The starting design is a 116-residue nanobody modelled against an Fe2OG dioxygenase domain-containing protein from a Flavobacteriales bacterium. It sits across several loops and strands of the target, using all three complementarity-determining regions (CDRs) and part of its framework.

Target sequence: MINPIFEKIAEQILSQSIAIKDDVLDSCVLDALAQEALTEYSQGEFKDAKIGKGIAMQRISEVRGDKVFWLNKVDASARLKTYWNWVEGLQDYLSEYFRIYLERTELHFAVYPIGAFYSPHVDQFRDQGNRVFSLILYLNKDWKPADGGQLRVYNDDGTFYDIQPIHGRVVCFRSDQILHKVLEANKPRISLTGWMRRDAFTL

Starting nanobody sequence: EVKLVESGGGLVQPGGSLRLSCAASGSDISYFFLGWYRQTPGKQRDLVADIDIGGDADYGDSVKGRFTISRDNTKNTVYLQMNSLKPEDTAVYYCYGISTSRKEYWGQGTQVTVSS

Modelled complex:
Amino acid sequence: MINPIFEKIAEQILSQSIAIKDDVLDSCVLDALAQEALTEYSQGEFKDAKIGKGIAMQRISEVRGDKVFWLNKVDASARLKTYWNWVEGLQDYLSEYFRIYLERTELHFAVYPIGAFYSPHVDQFRDQGNRVFSLILYLNKDWKPADGGQLRVYNDDGTFYDIQPIHGRVVCFRSDQILHKVLEANKPRISLTGWMRRDAFTL
Amino acid sequence: EVKLVESGGGLVQPGGSLRLSCAASGSDISYFFLGWYRQTPGKQRDLVADIDIGGDADYGDSVKGRFTISRDNTKNTVYLQMNSLKPEDTAVYYCYGISTSRKEYWGQGTQVTVSS
């Protein structure tokens, strides 16, 4: 059975390299995932985010203010497994739609503390890199535009637009094509973020 | 061929000021994200400041309130005004750019030395 949400996501990515989709998960699942992230964060289990490898890793080691908690599907809660299975279904759909080999998904919770930002970047600077699609699920209940924390997306023509990190919104994009930035917020900004990768798990 | 060339580095006393310039050639910087990184020997490059196409600027924690980044697209140049300089600001300062076509460019660096 074809998932119409997956088809819409694929069509948006084909036309503009980025898709934005609301209403993917019910509010009960979203609230539970947000609570999981907050629980791990309050217990001090999050770590400073790692920056890319090689020259890119060195150059951007301090441009990223989020803290992350990497997830393991085997140990995941039932609700987190529900989202993970949905992501893997999307991965299979996108792999077939674009004829791109995708081996695995990696996911983490991310929290941007108040005042944290992420400088302009692409998630994968090299074509044919291991990160093919970037995926974000926002977990920010009652988020208002005045709270900040936008994902700013830059177009080739020098214009840009902002995506509000509202609760339950999914953003999926080509990791090597979308130049973006995360603006500062006056509240902690929570997401479930990850990548669809072409490489096998190495550790 | 796009090139970024820094100027304005030098020796300055603590509490002093310098203005760094980064002149671009080979492309119009109105399509660029621009910034400054700095590096001391044996350490990673640290973000000093960056400025997006719309003029939104971000600063590294150690320089916030003291340094100001700006761009002048008509002169194809980005500036870093550095005030209240400290010995800890001693480093090689690199101009950095990323275009809307997702290509990265680095300058060759300019030395800033803050000492008595």

Residues are numbered sequentially along each chain, not by an antibody scheme. In CDR1, Phe33 rests against target Pro120, Tyr154 and Leu179. Aspartates in CDR2 face target Arg152 and Lys181, while CDR3 reaches target Phe125, Asp156 and Gln177. Framework residues Tyr37 and Leu47 cover target Val63.

Every structure and outcome here reflects a computational prediction, not a laboratory measurement. Each mutant is built from, and compared with, the best design so far, called the reference.

## Mutant 1

Y31L + D58N gives a predicted gain and becomes the reference. Binder Leu31 keeps the tyrosine's contact with target Asp157 but not with Gly158. Binder Asn58 still lies against target Phe117, giving up a salt bridge to Lys181 but also removing a negative charge near Glu184. Target Lys181 now pairs with binder Asp52. Relief of repulsion may help, though neither substitution is tested alone.

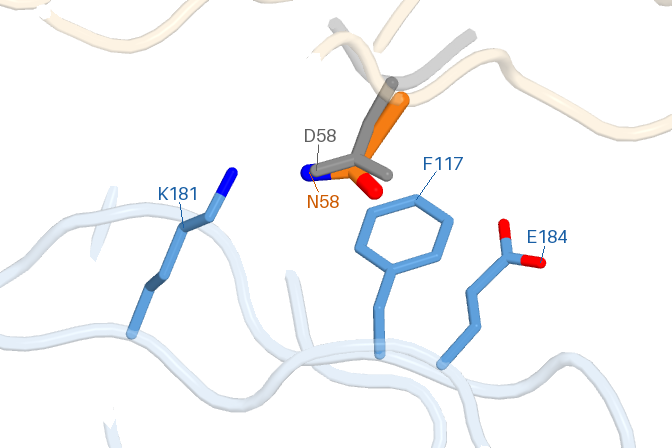
D58N beside target Phe117, Lys181 and Glu184, with the old side chain in gray, the new one in orange and target residues in blue. Only one of the repeated predictions is pictured each time, with dashes for its possible hydrogen bonds; the text follows the consensus of the predictions, so the two can differ.

## Mutant 2

D52N is predicted to be strongly deleterious. In the reference, binder Asp52 forms salt bridges with target Arg152 and Lys181 and a hydrogen bond with Tyr154. The mutant cannot be placed reliably on the target. Because asparagine is nearly the same size as aspartate, the missing charge is the likely cause.

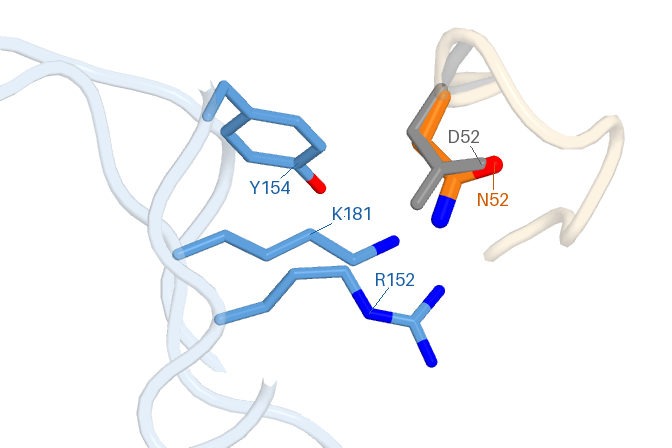
D52N laid onto the reference pose, with target Arg152, Tyr154 and Lys181.

## Mutant 3

With D52Q, predicted binding is again much weaker. Glutamine offers a longer reach but no charge to pair with target Arg152 and Lys181, and no dependable binding mode emerges. Together, the two amides suggest that hydrogen bonding alone cannot replace this carboxylate.

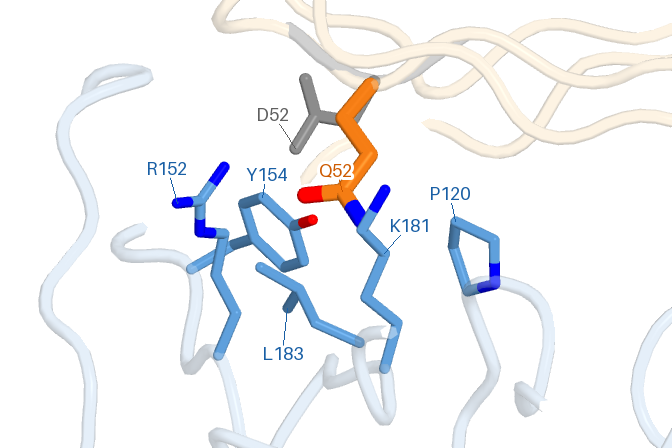
D52Q overlaid on the reference pose, near target Arg152, Tyr154 and Lys181.

## Mutant 4

T100S + R102E produces a large predicted loss. In the reference CDR3, Thr100 hydrogen-bonds to the backbone of target Asp156. Binder Arg102 forms a salt bridge with that same aspartate, touches target Val122 and hydrogen-bonds to the Gln177 backbone. The mutant's placement is uncertain. Glutamate would plausibly repel target Asp156, but losing the threonine's methyl group may also matter.

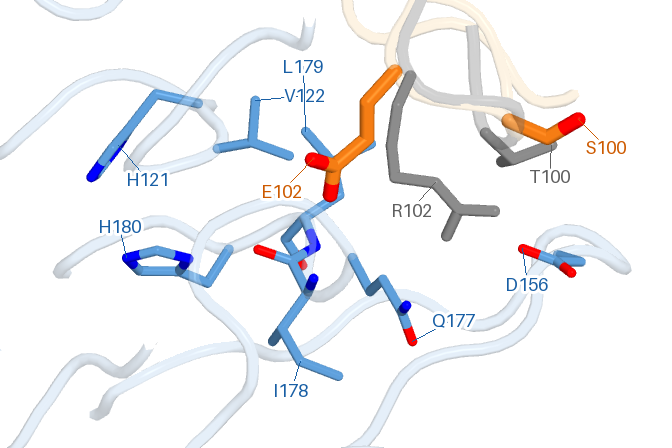
T100S + R102E laid onto the reference pose, with target Val122, Asp156 and Gln177.

## Mutant 5

D50M is predicted to diminish binding sharply. Asp50, in the binder's CDR2, hydrogen-bonds to target Ser119, and with methionine there the complex has no convincing arrangement. A longer, nonpolar side chain probably forfeits that bond and may be difficult to accommodate.

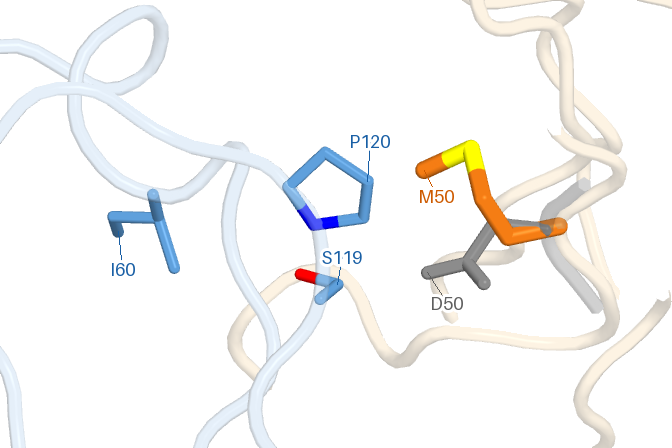
D50M with target Ile60, Ser119 and Pro120.

## Mutant 6

I98L brings a large predicted gain and is carried forward alongside Y31L + D58N. In the outgoing reference, CDR3 residue Ile98 contacts only target Leu179. Leucine reaches both Phe125 and Leu179, and binder Arg102 also settles against the latter. The two side chains are isomers, so shape is the likely explanation: branching one carbon farther from the backbone seems to fit this hydrophobic patch better.

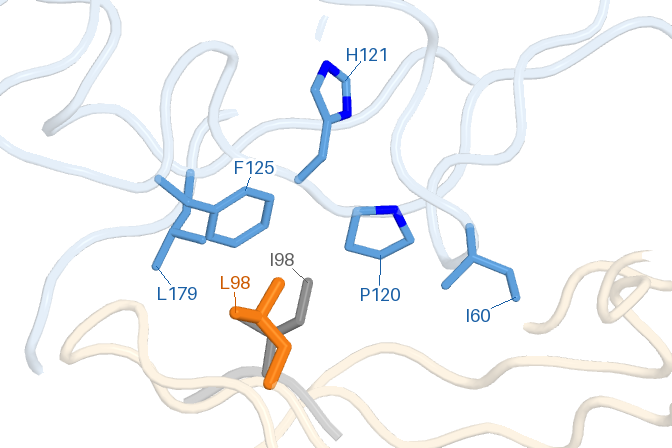
I98L among target Pro120, Phe125 and Leu179.

## Mutant 7

The L98V + R102F mutant is predicted to bind far more weakly. The shorter binder Val98 loses hold of target Phe125 and Leu179. Binder Phe102 still touches target Val122 and Leu179, but cannot reproduce arginine's bonds to Asp156 and Gln177. The hydrogen bond from binder Asp50 to target Ser119 also disappears. Either substitution, or both, could be responsible.

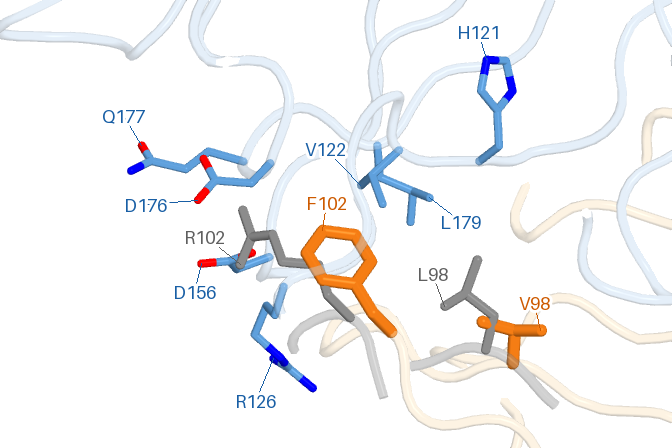
L98V + R102F with target Val122, Asp156, Gln177 and Leu179.

## Mutant 8

L31G is predicted to be deleterious. Removing this CDR1 side chain ends its contact with target Asp157. Farther away, binder Leu98 leaves target Phe125 and Leu179, although CDR2 picks up some packing. Glycine may loosen the loop and let the nanobody shift, which would explain the distant effects.

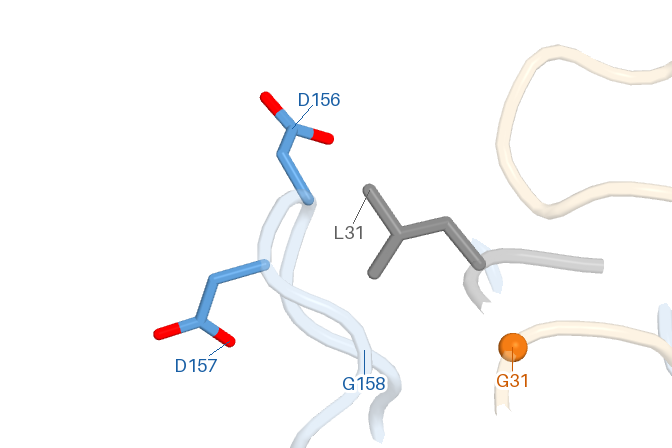
L31G beside target Asp156, Asp157 and Gly158.

## Mutant 9

For F33Y + L98N, predicted binding is much weaker. Binder Tyr33 retains target Pro120 but loses Tyr154 and Leu179, while binder Asn98 makes no lasting contact. Both substitutions bring polar groups to a largely hydrophobic surface, where burial without a partner is probably costly. Their separate contributions are unknown.

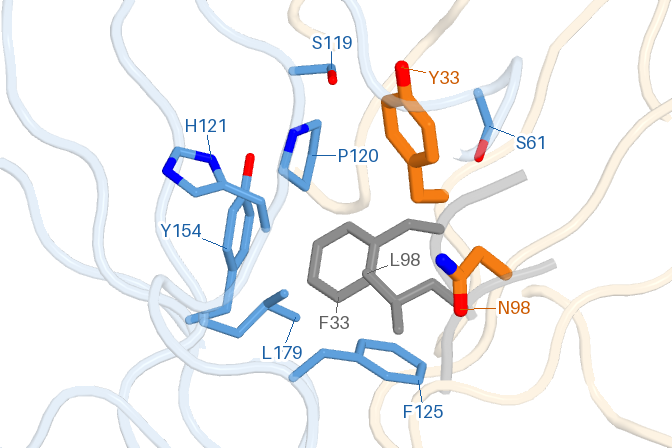
F33Y + L98N with target Pro120, Phe125, Tyr154 and Leu179.

## Mutant 10

I53P + N58D leads to a predicted loss. Binder Pro53 touches target Gly158 as isoleucine does, and the restored binder Asp58 recovers its salt bridge with target Lys181. However, binder Asp52 loses both of its salt bridges, with target Arg152 turning to binder Asp56. Competition among the aspartates or proline's backbone constraint could underlie this rearrangement of CDR2.

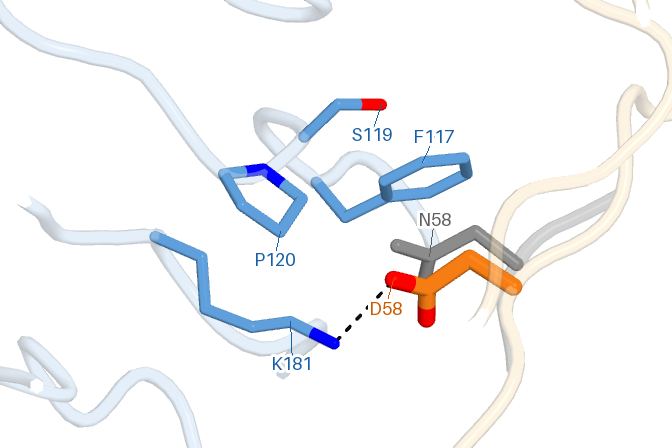
N58D near target Phe117, Ser119 and Lys181.

## Mutant 11

Y96Q is predicted to be neutral, and the reference is unchanged. Tyr96, in CDR3, has no consistent target partner, whereas glutamine hydrogen-bonds to target Ser61. Meanwhile, binder Leu31, Tyr37 and Asp50 each lose an interaction. The changes seem to cancel, showing why a new hydrogen bond must be judged with the whole interface in view.

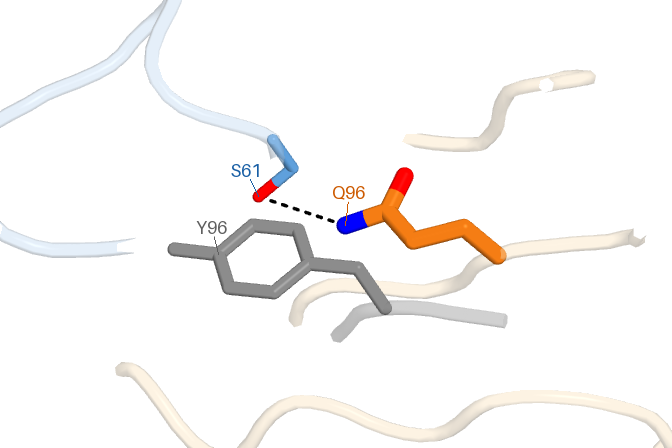
Y96Q beside target Ser61.

## Mutant 12

G54L is predicted to diminish binding greatly. Gly54 in CDR2 only grazes target Phe160, and leucine makes fuller contact. Yet target Arg152 again switches from binder Asp52 to Asp56. Glycine may permit a loop shape that keeps Asp52 in position, although the contacts alone do not account for so large an effect.

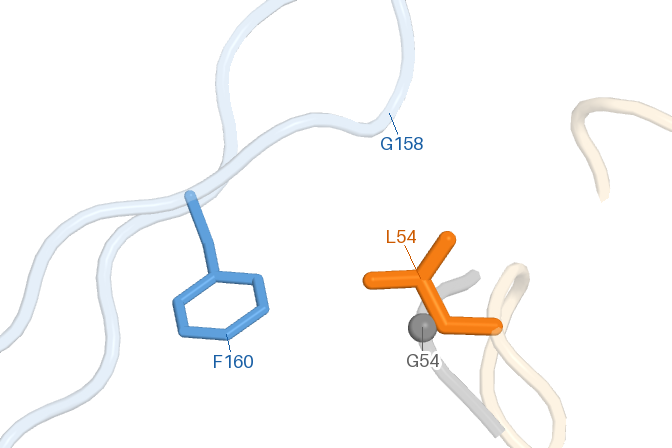
G54L with target Gly158 and Phe160.

## Mutant 13

With G54I + L98Y, the nanobody is predicted to bind more weakly. Binder Ile54 meets target Phe160, while the bulky binder Tyr98 trades target Phe125 and Leu179 for Ile60. Binder Arg102 also loses its salt bridge with target Asp156. Displacement of CDR3 is a plausible cost, but it is unclear why this pair fares less badly than G54L alone.

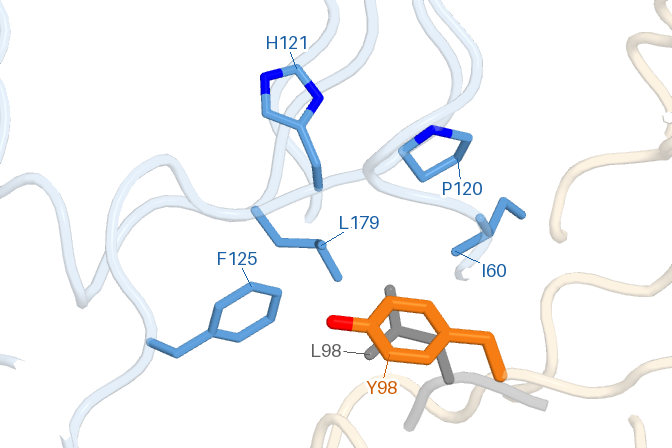
L98Y among target Ile60, Phe125 and Leu179.

## Mutant 14

T100D + R102S is predicted to be highly deleterious. Binder Thr100 and Arg102 both hold target Asp156 in the reference, and without them no trustworthy complex is obtained. As in mutant 4, the pair removes a positive charge and adds a negative one near that aspartate. This suggests an electrostatic mismatch without isolating either position.

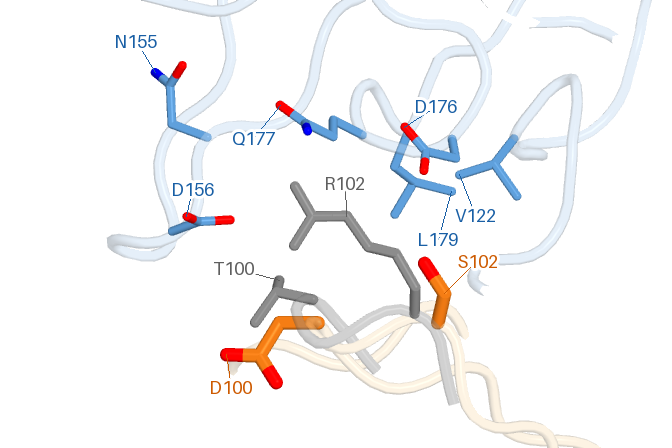
T100D + R102S with target Val122, Asp156 and Gln177.

## Mutant 15

F33M is predicted to boost binding and is kept. In CDR1, methionine preserves the ring's contacts with target Pro120, Tyr154 and Leu179. Binder Leu98 now reaches target Pro120 too, while binder Arg102 leaves target Leu179. A flexible hydrophobic chain may let binder positions 33 and 98 share this surface more snugly.

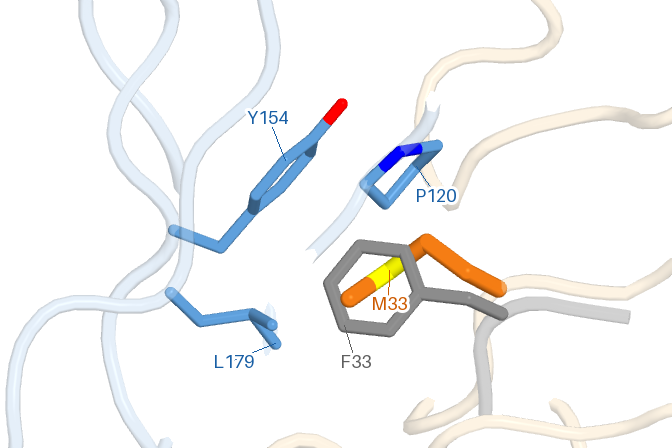
F33M against target Pro120, Tyr154 and Leu179.

## What the target wants from a binder

The best design overall is Y31L + F33M + D58N + I98L. Its interface is modelled with confidence, and its predicted binding is much stronger than that of the starting design.

Final nanobody sequence: EVKLVESGGGLVQPGGSLRLSCAASGSDISLFMLGWYRQTPGKQRDLVADIDIGGDANYGDSVKGRFTISRDNTKNTVYLQMNSLKPEDTAVYYCYGLSTSRKEYWGQGTQVTVSS

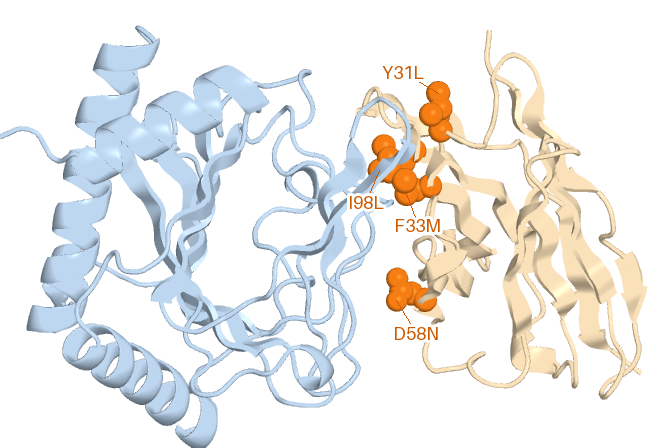
The whole final complex, with the target in pale blue, the binder in pale orange and the side chains that differ from the start as orange spheres.

The predictions favor well-fitted hydrophobic side chains over target Pro120, Phe125, Tyr154 and Leu179. Of those tried, methionine at binder position 33 and leucine at 98 do best. Around them, the favored polar anchors are binder Asp52 facing target Arg152 and Lys181, binder Asp50 facing target Ser119, and binder Thr100 and Arg102 facing target Asp156. The evidence for those last two comes only from paired substitutions. The binder also does well with Leu31, Gly54 and Asn58, while position 96 accepts tyrosine or glutamine.

In the binder, the predictions argue against neutral amides at 52, methionine at 50, glycine at 31 and bulk at 54. With less certainty about individual positions, they also disfavor acidic residues at 100 or 102, and smaller, polar or aromatic replacements for Leu98. New contacts elsewhere are not predicted to pay off when they displace the hydrophobic packing or the polar anchors around it.